Designing a helical minibinder against a HicB-like antitoxin

Our target was a HicB-like antitoxin domain protein from Bacilli, with this sequence: MLLTYPAIFFMTENETSIPYYIVFPDVGGVGTQGEDISDGMAMASDYLGLMLADLLEHNQTLPVPSKINKVDIAHVAAQAEIPYQLEESFVTLVSVKIDEYLSMNEPKKKTLTIPKWADKLGMDLRINFSQTLVEAIVEKAQKGQ

The starting minibinder had 63 residues: MSFEERLRRHGRLFESAVALLELRLRLHGDSEEVREEAARQMRFNGEVFGRWLERILEEERRR

Two binder helices lay across the site. The first reached from the target's helical residues Asp39, Met43 and Asp46 to its strand and loop residues Tyr21 and Val30 through Gln33. The second covered the target's Leu50, Met51 and Asp54 and extended to Tyr101. Nothing here was made or assayed, so every structure and binding effect is a prediction. Each variant was built on the best design so far, which I'll call the reference.

We began with N45H, which was predicted to gain affinity. The binder's Asn45, on the second helix, had only grazed the target's Gly29 and Val30. Histidine packed against both, reached Tyr47 and hydrogen-bonded to the Val30 backbone. Its larger polar ring probably filled space that asparagine had left open, and this variant became the reference.

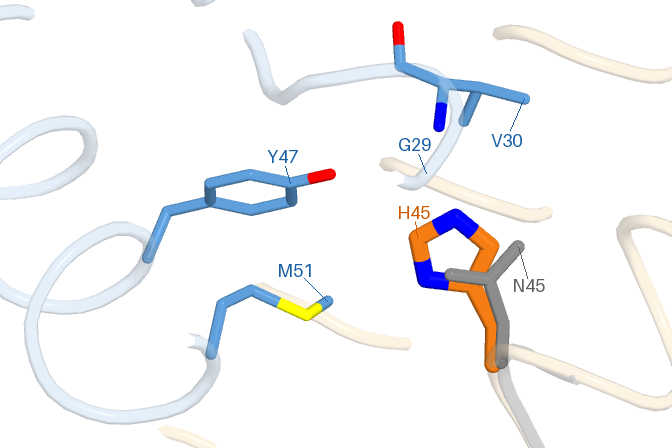
N45H is shown with the old side chain in gray, the new one in orange, and the target's Gly29, Val30, Tyr47 and Met51 in blue. These views use one predicted model apiece and draw its polar contacts as dashes; a bond that most other predictions lack is treated as absent in the text.

Next came L21Y, a large regression in predicted binding. On the binder's first helix, Leu21 had rested against the target's Val30, whereas tyrosine found no lasting contact. The bulky ring may not have fitted where a compact aliphatic group did. We kept the leucine.

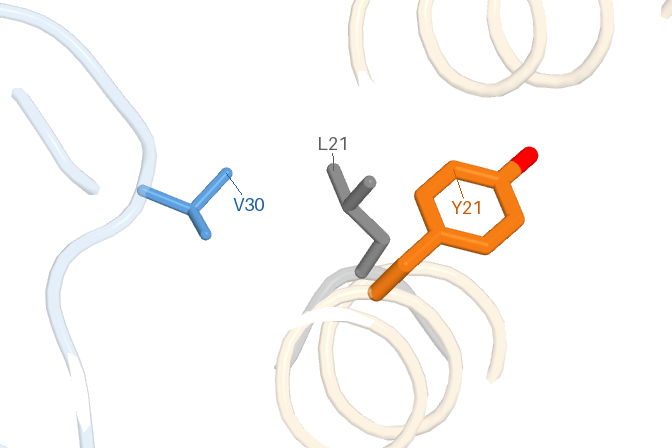
L21Y is shown near the target's Val30.

The L20F variant was computed to bind no differently from the reference. The binder's Leu20 had packed on the target's Tyr21, Val30, Gly31 and Thr32. Phenylalanine retained Tyr21 and Val30 but exchanged the others for Val23 and Ile82. That looked like an even trade, and it was not carried forward.

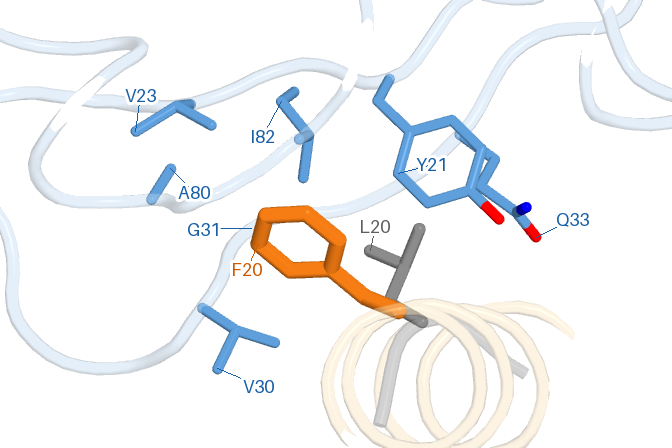
L20F is shown with the target's Tyr21, Val23, Val30, Gly31 and Ile82.

Predicted affinity after R12Q turned out far lower. Arg12, on the binder's first helix, had formed a salt bridge with the target's Asp39 and lain against Met43. With glutamine, the binder could not be placed reliably at all. A shorter, neutral side chain presumably replaced neither the charge pairing nor the packing.

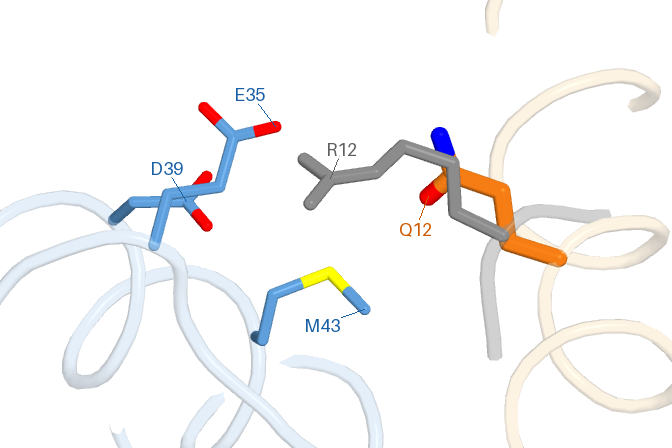
R12Q, laid onto the earlier design's pose, is shown with the target's Glu35, Asp39 and Met43.

Together, R12Y, L13V and L23F seemed to strongly disfavor the modelled complex. Besides removing the arginine, they shortened the binder's Leu13, which had nestled among the target's Met43, Asp46, Tyr47 and Leu50, and enlarged Leu23, which had touched Thr16, Ile18 and Tyr21. No dependable pose emerged. Losing Arg12 might have been enough, but the effects could not be separated.

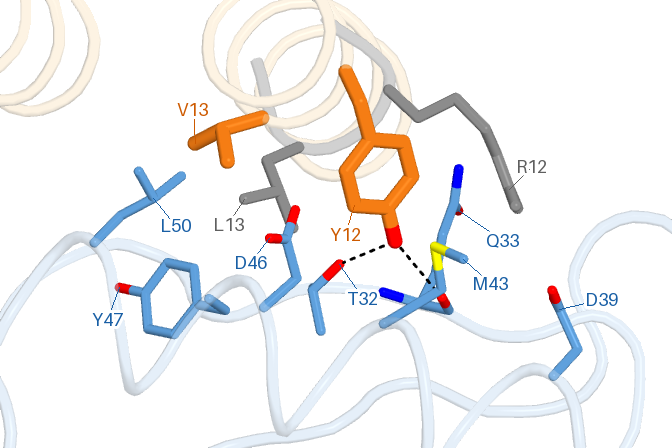
L13V and R12Y are shown with the target's Asp39, Met43, Asp46, Tyr47 and Leu50.

With S16W, L20Y and E59V, affinity was estimated to be far below that of the reference, and the binding arrangement was uncertain. The binder's Ser16 had sat against the target's Gln33, with Leu20 on the same helical face, while Glu59 had only skimmed Leu102 and Ser103. Two large rings a turn apart may have crowded the strand, though no single mutation could be blamed.

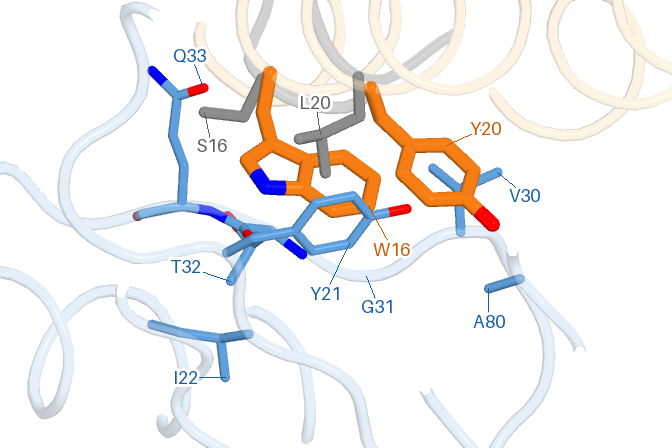
L20Y and S16W, laid onto the earlier design's pose, are shown with the target's Tyr21 and Val30 through Gln33.

The variant carrying L20N, R24M and F44L was predicted to lose affinity. In place of leucine, the binder's Asn20 hydrogen-bonded to the target's Gln33 and to the backbone of Val30, Gly31 and Thr32. However, Met24 lacked the arginine's hydrogen bond to the target's Tyr21, and Leu44 scarcely reached Gly29 and Met51, where phenylalanine had packed. The losses may have outweighed the new bonds, and the reference stood.

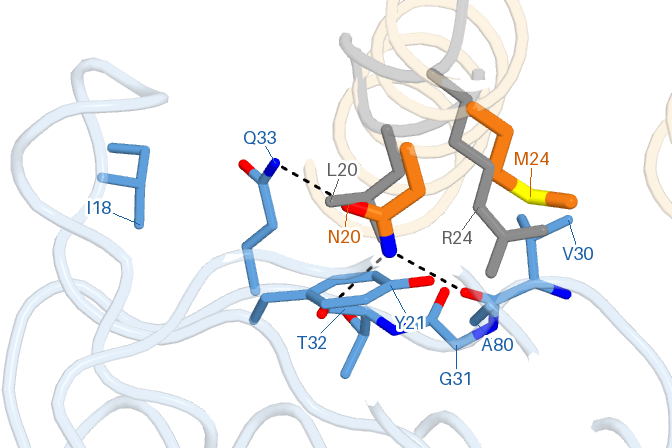
L20N and R24M are shown with the target's Tyr21 and Val30 through Gln33.

L23H was also a step back in the calculations. The binder's Leu23 had contacted the target's Thr16, Ile18 and Tyr21. Histidine kept only Tyr21, hydrogen-bonding to it while the binder's Arg24 stopped doing so. One polar contact thus replaced another, and the lost nonpolar packing probably accounted for the decline.

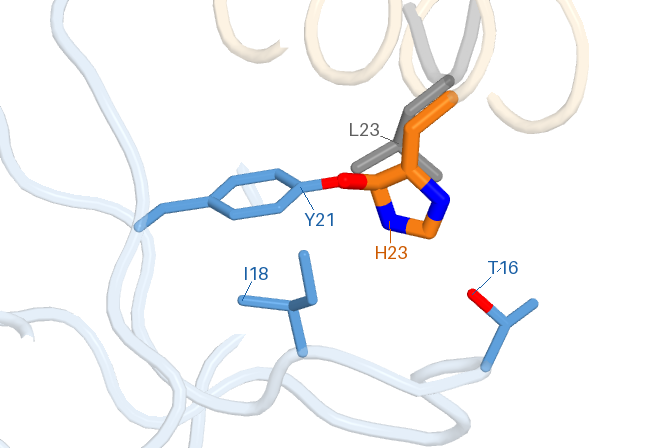
L23H is shown with the target's Thr16, Ile18 and Tyr21.

The R24K variant was about as strong a predicted binder as the reference. Lysine preserved the hydrogen bond to the target's Tyr21 and packed on Tyr21 and Ile82 instead of Val30. Either long, basic side chain apparently served, so arginine stayed.

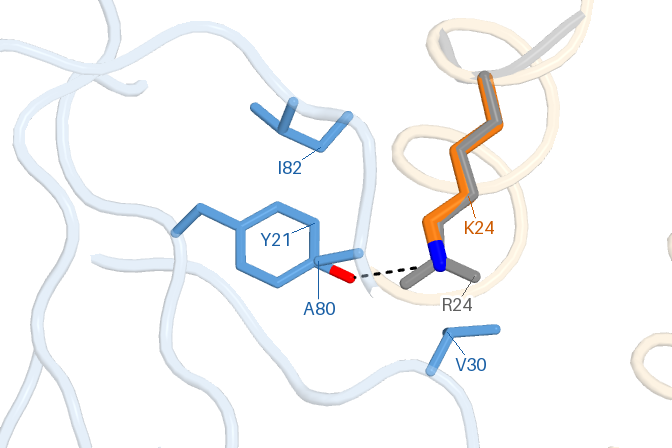
R24K is shown with the target's Tyr21, Val30, Ala80 and Ile82.

After R9Y, A19G and L21Y, computed affinity fell sharply, and no convincing pose remained. The binder's Arg9 had made a salt bridge with the target's Asp46, Ala19 had brushed Ile18 and Gln33, and Leu21 had packed on Val30. Glycine can loosen a helix and tyrosine cannot supply a positive charge, but L21Y had already been costly alone, so the other mutations remained hard to judge.

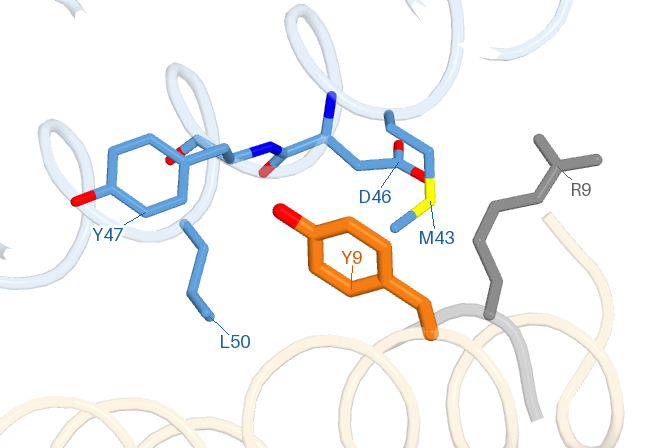
R9Y, laid onto the earlier design's pose, is shown with the target's Met43, Asp46, Tyr47 and Leu50.

Relative to the reference, L21I seemed to favor complex formation in the model. Isoleucine packed on the target's Val30 just as leucine had, so that contact alone did not explain the gain. Nearby, the binder's Ser16 gained a hydrogen bond to Gln33, and Arg24 moved from the target's Tyr21 to Ala80, suggesting a small adjustment of the helix. The new reference carried N45H and L21I.

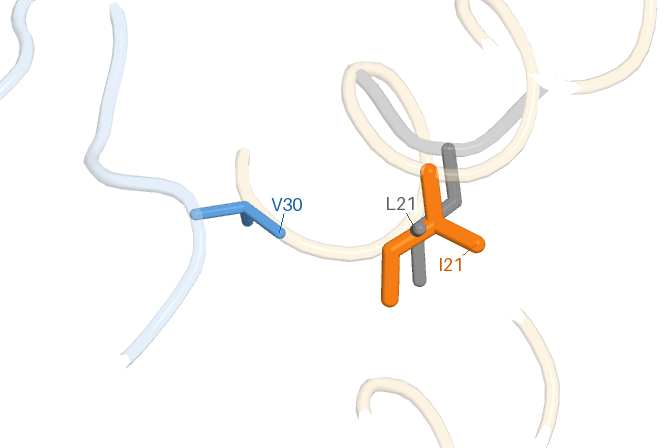
L21I is shown against the target's Val30.

For F49I, affinity was estimated to be lower than that of the reference. Phe49, on the binder's second helix, had packed on the target's Leu50 and Met51, while isoleucine made no consistent contact. It was probably too short to reach this hydrophobic patch, and we kept phenylalanine.

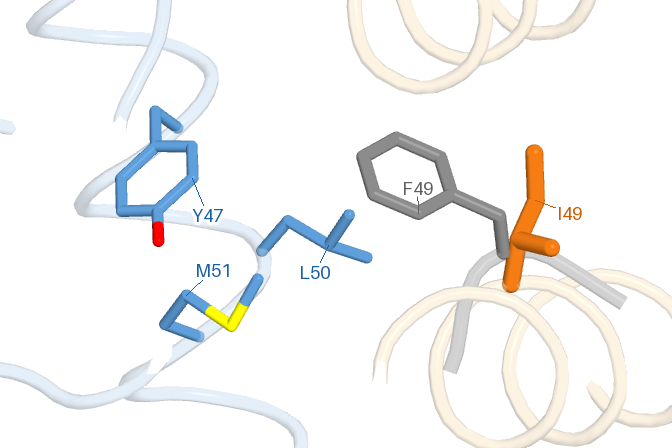
F49I is shown with the target's Tyr47, Leu50 and Met51.

The combination of H10N, L20N and F44H was predicted to gain affinity. The binder's position 10 had no stable target contact before or after. Asn20 retained leucine's packing on the target's Tyr21 and Val30, and again bonded to Gln33 and the backbone from Val30 to Thr32. An amide suits exposed backbone because it can both donate and accept hydrogen bonds. His44 kept the phenylalanine's contact with Met51 and added a hydrogen bond to Asp54. Since L20N had also appeared in a losing variant, the credit belonged to the set, and all three mutations entered the reference.

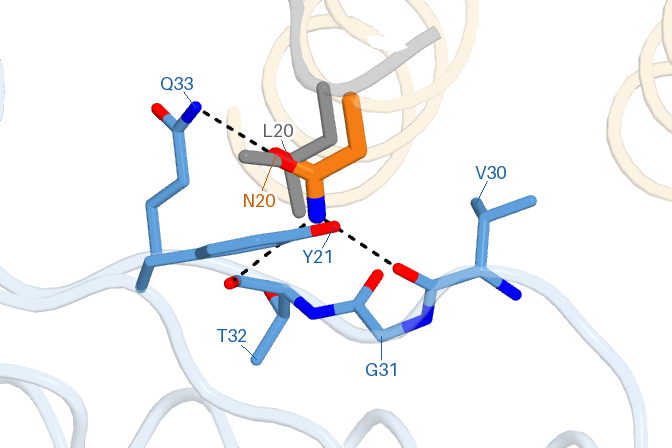
L20N is shown with the target's Tyr21, Val30, Gly31, Thr32 and Gln33.

R51M brought essentially no change in predicted binding. The binder's Arg51 had formed a salt bridge with the target's Asp54, and methionine made no persistent contact. That bridge evidently contributed little, perhaps because His44 also engaged Asp54. The reference kept its arginine.

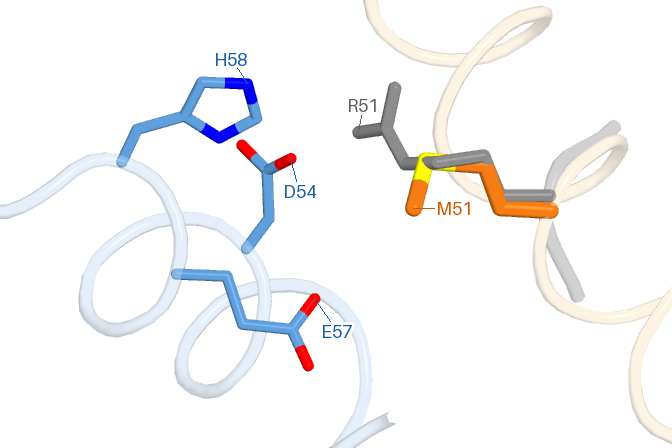
R51M is shown with the target's Asp54, Glu57 and His58.

The variant with S16Y, A19T and F49I was a weaker binder in the model. The binder's Tyr16 kept serine's contacts with the target's Thr32 and Gln33 and added Met43, while Thr19, like alanine, hardly met Gln33. Ile49 lost Tyr47 and only grazed Leu50. F49I had already hurt on its own, so this result said little about the other two.

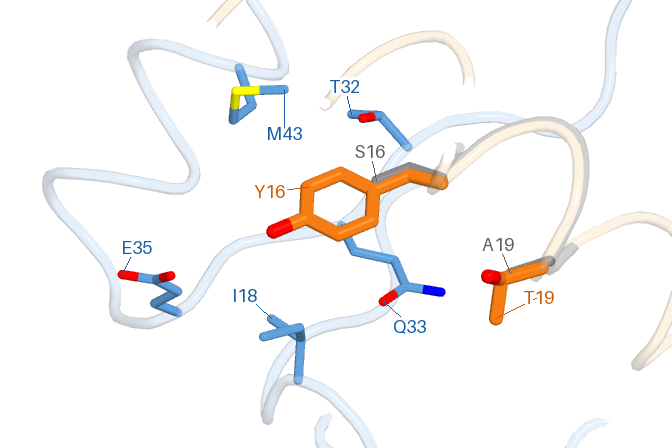
S16Y and A19T are shown with the target's Ile18, Thr32, Gln33 and Met43.

Computed affinity after S16A turned out about the same. Alanine sat against the target's Thr32 and Gln33 as serine had, suggesting that the hydroxyl was dispensable in this reference. With no advantage to the swap, serine remained.

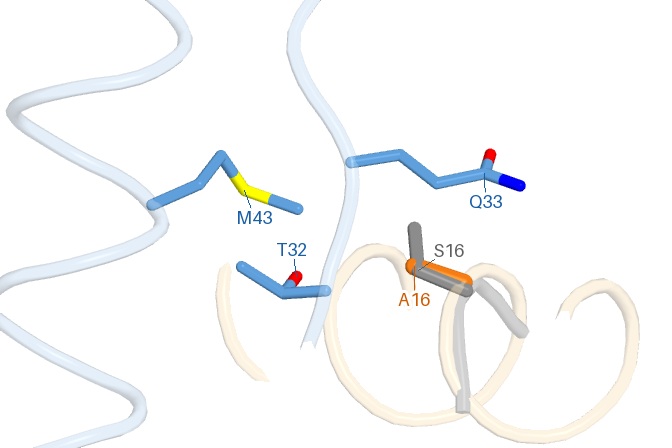
S16A is shown with the target's Thr32, Gln33 and Met43.

R12M seemed to disfavor the predicted complex. Methionine preserved the arginine's packing on the target's Met43 but lost the salt bridge to Asp39. The setback was milder than with glutamine, although the reference had changed in between. I inferred that both the charge and the long nonpolar stem of Arg12 helped.

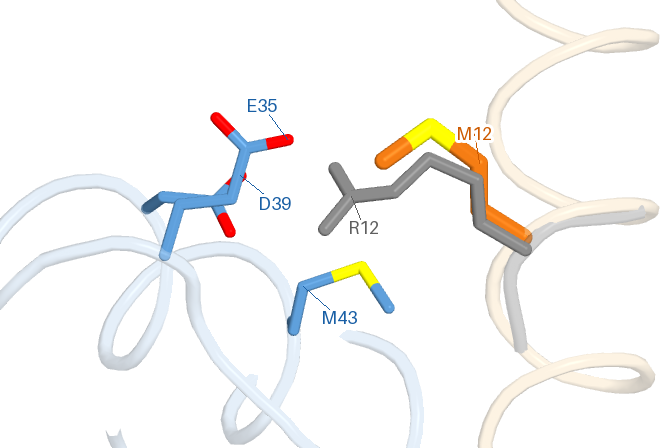
R12M is shown with the target's Glu35, Asp39 and Met43.

The H45L variant's affinity was estimated to be far lower than that of the reference. The binder's His45 had packed on the target's Gly29, Val30 and Tyr47, and in this reference its hydrogen bond went to Tyr47. Leucine retained only Val30. Taken with the original asparagine, this suggested that the spot needed both the ring's reach and its polarity.

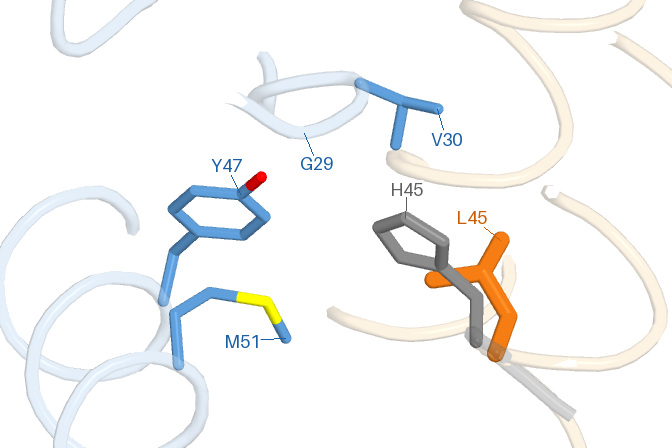
H45L is shown with the target's Gly29, Val30, Tyr47 and Met51.

R12Y, V48A and R51Q together were predicted to lose a great deal of affinity, leaving no trustworthy pose. They removed the binder's charged partners for the target's Asp39 and Asp54 and trimmed Val48, which had packed on Leu50 and Asp54. Given the single mutations, I suspected position 12 more than position 51, while Val48 was never examined alone.

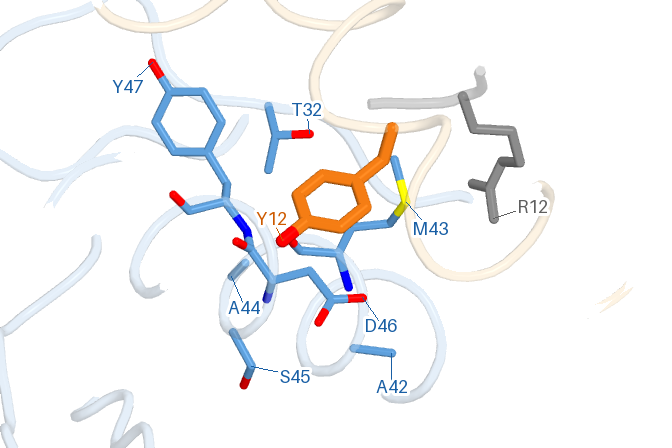
R12Y, laid onto the earlier design's pose, is shown with the target's Ala42, Met43, Asp46 and Tyr47.

The best design therefore carried H10N, L20N, L21I, F44H and N45H. It had a confidently modelled interface and was predicted to bind far better than the starting design: MSFEERLRRNGRLFESAVANIELRLRLHGDSEEVREEAARQMRHHGEVFGRWLERILEEERRR

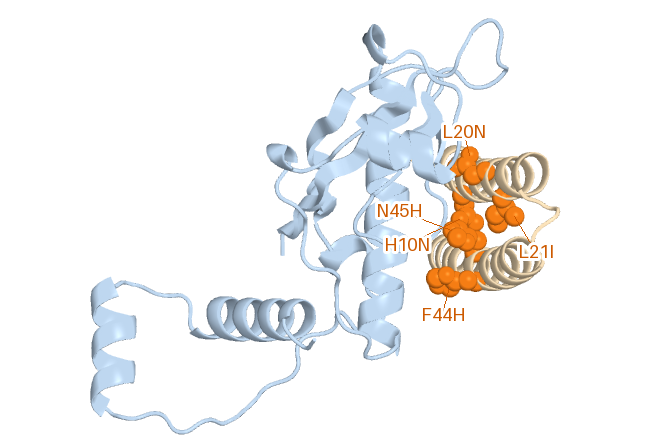
The final complex is shown with the target in pale blue, the binder in pale orange, and the side chains that differ from the start as orange spheres.

So what did this target want? On the binder's first helix, the predictions favored arginine at position 12, pairing with the target's Asp39 and lying along Met43. They favored isoleucine at position 21 against Val30, and leucine over histidine at position 23. Asparagine at position 20 suited the exposed backbone from Val30 to Thr32, though its benefit was never isolated. A small residue sufficed at position 16, and either arginine or lysine served at position 24.

On the second helix, they favored histidine at position 45 to pack and hydrogen-bond between the target's Val30 and Tyr47, phenylalanine at position 49 to reach Leu50 and, as part of a combination, histidine at position 44 beside Met51 and Asp54. The binder's Arg9, Leu13, Val48 and Trp52 also lined the interface, but none was tested alone, while the Arg51 salt bridge appeared dispensable.

The predictions argued against removing the charge at position 12, placing tyrosine at position 21, or trading the rings at positions 45 and 49 for aliphatic side chains.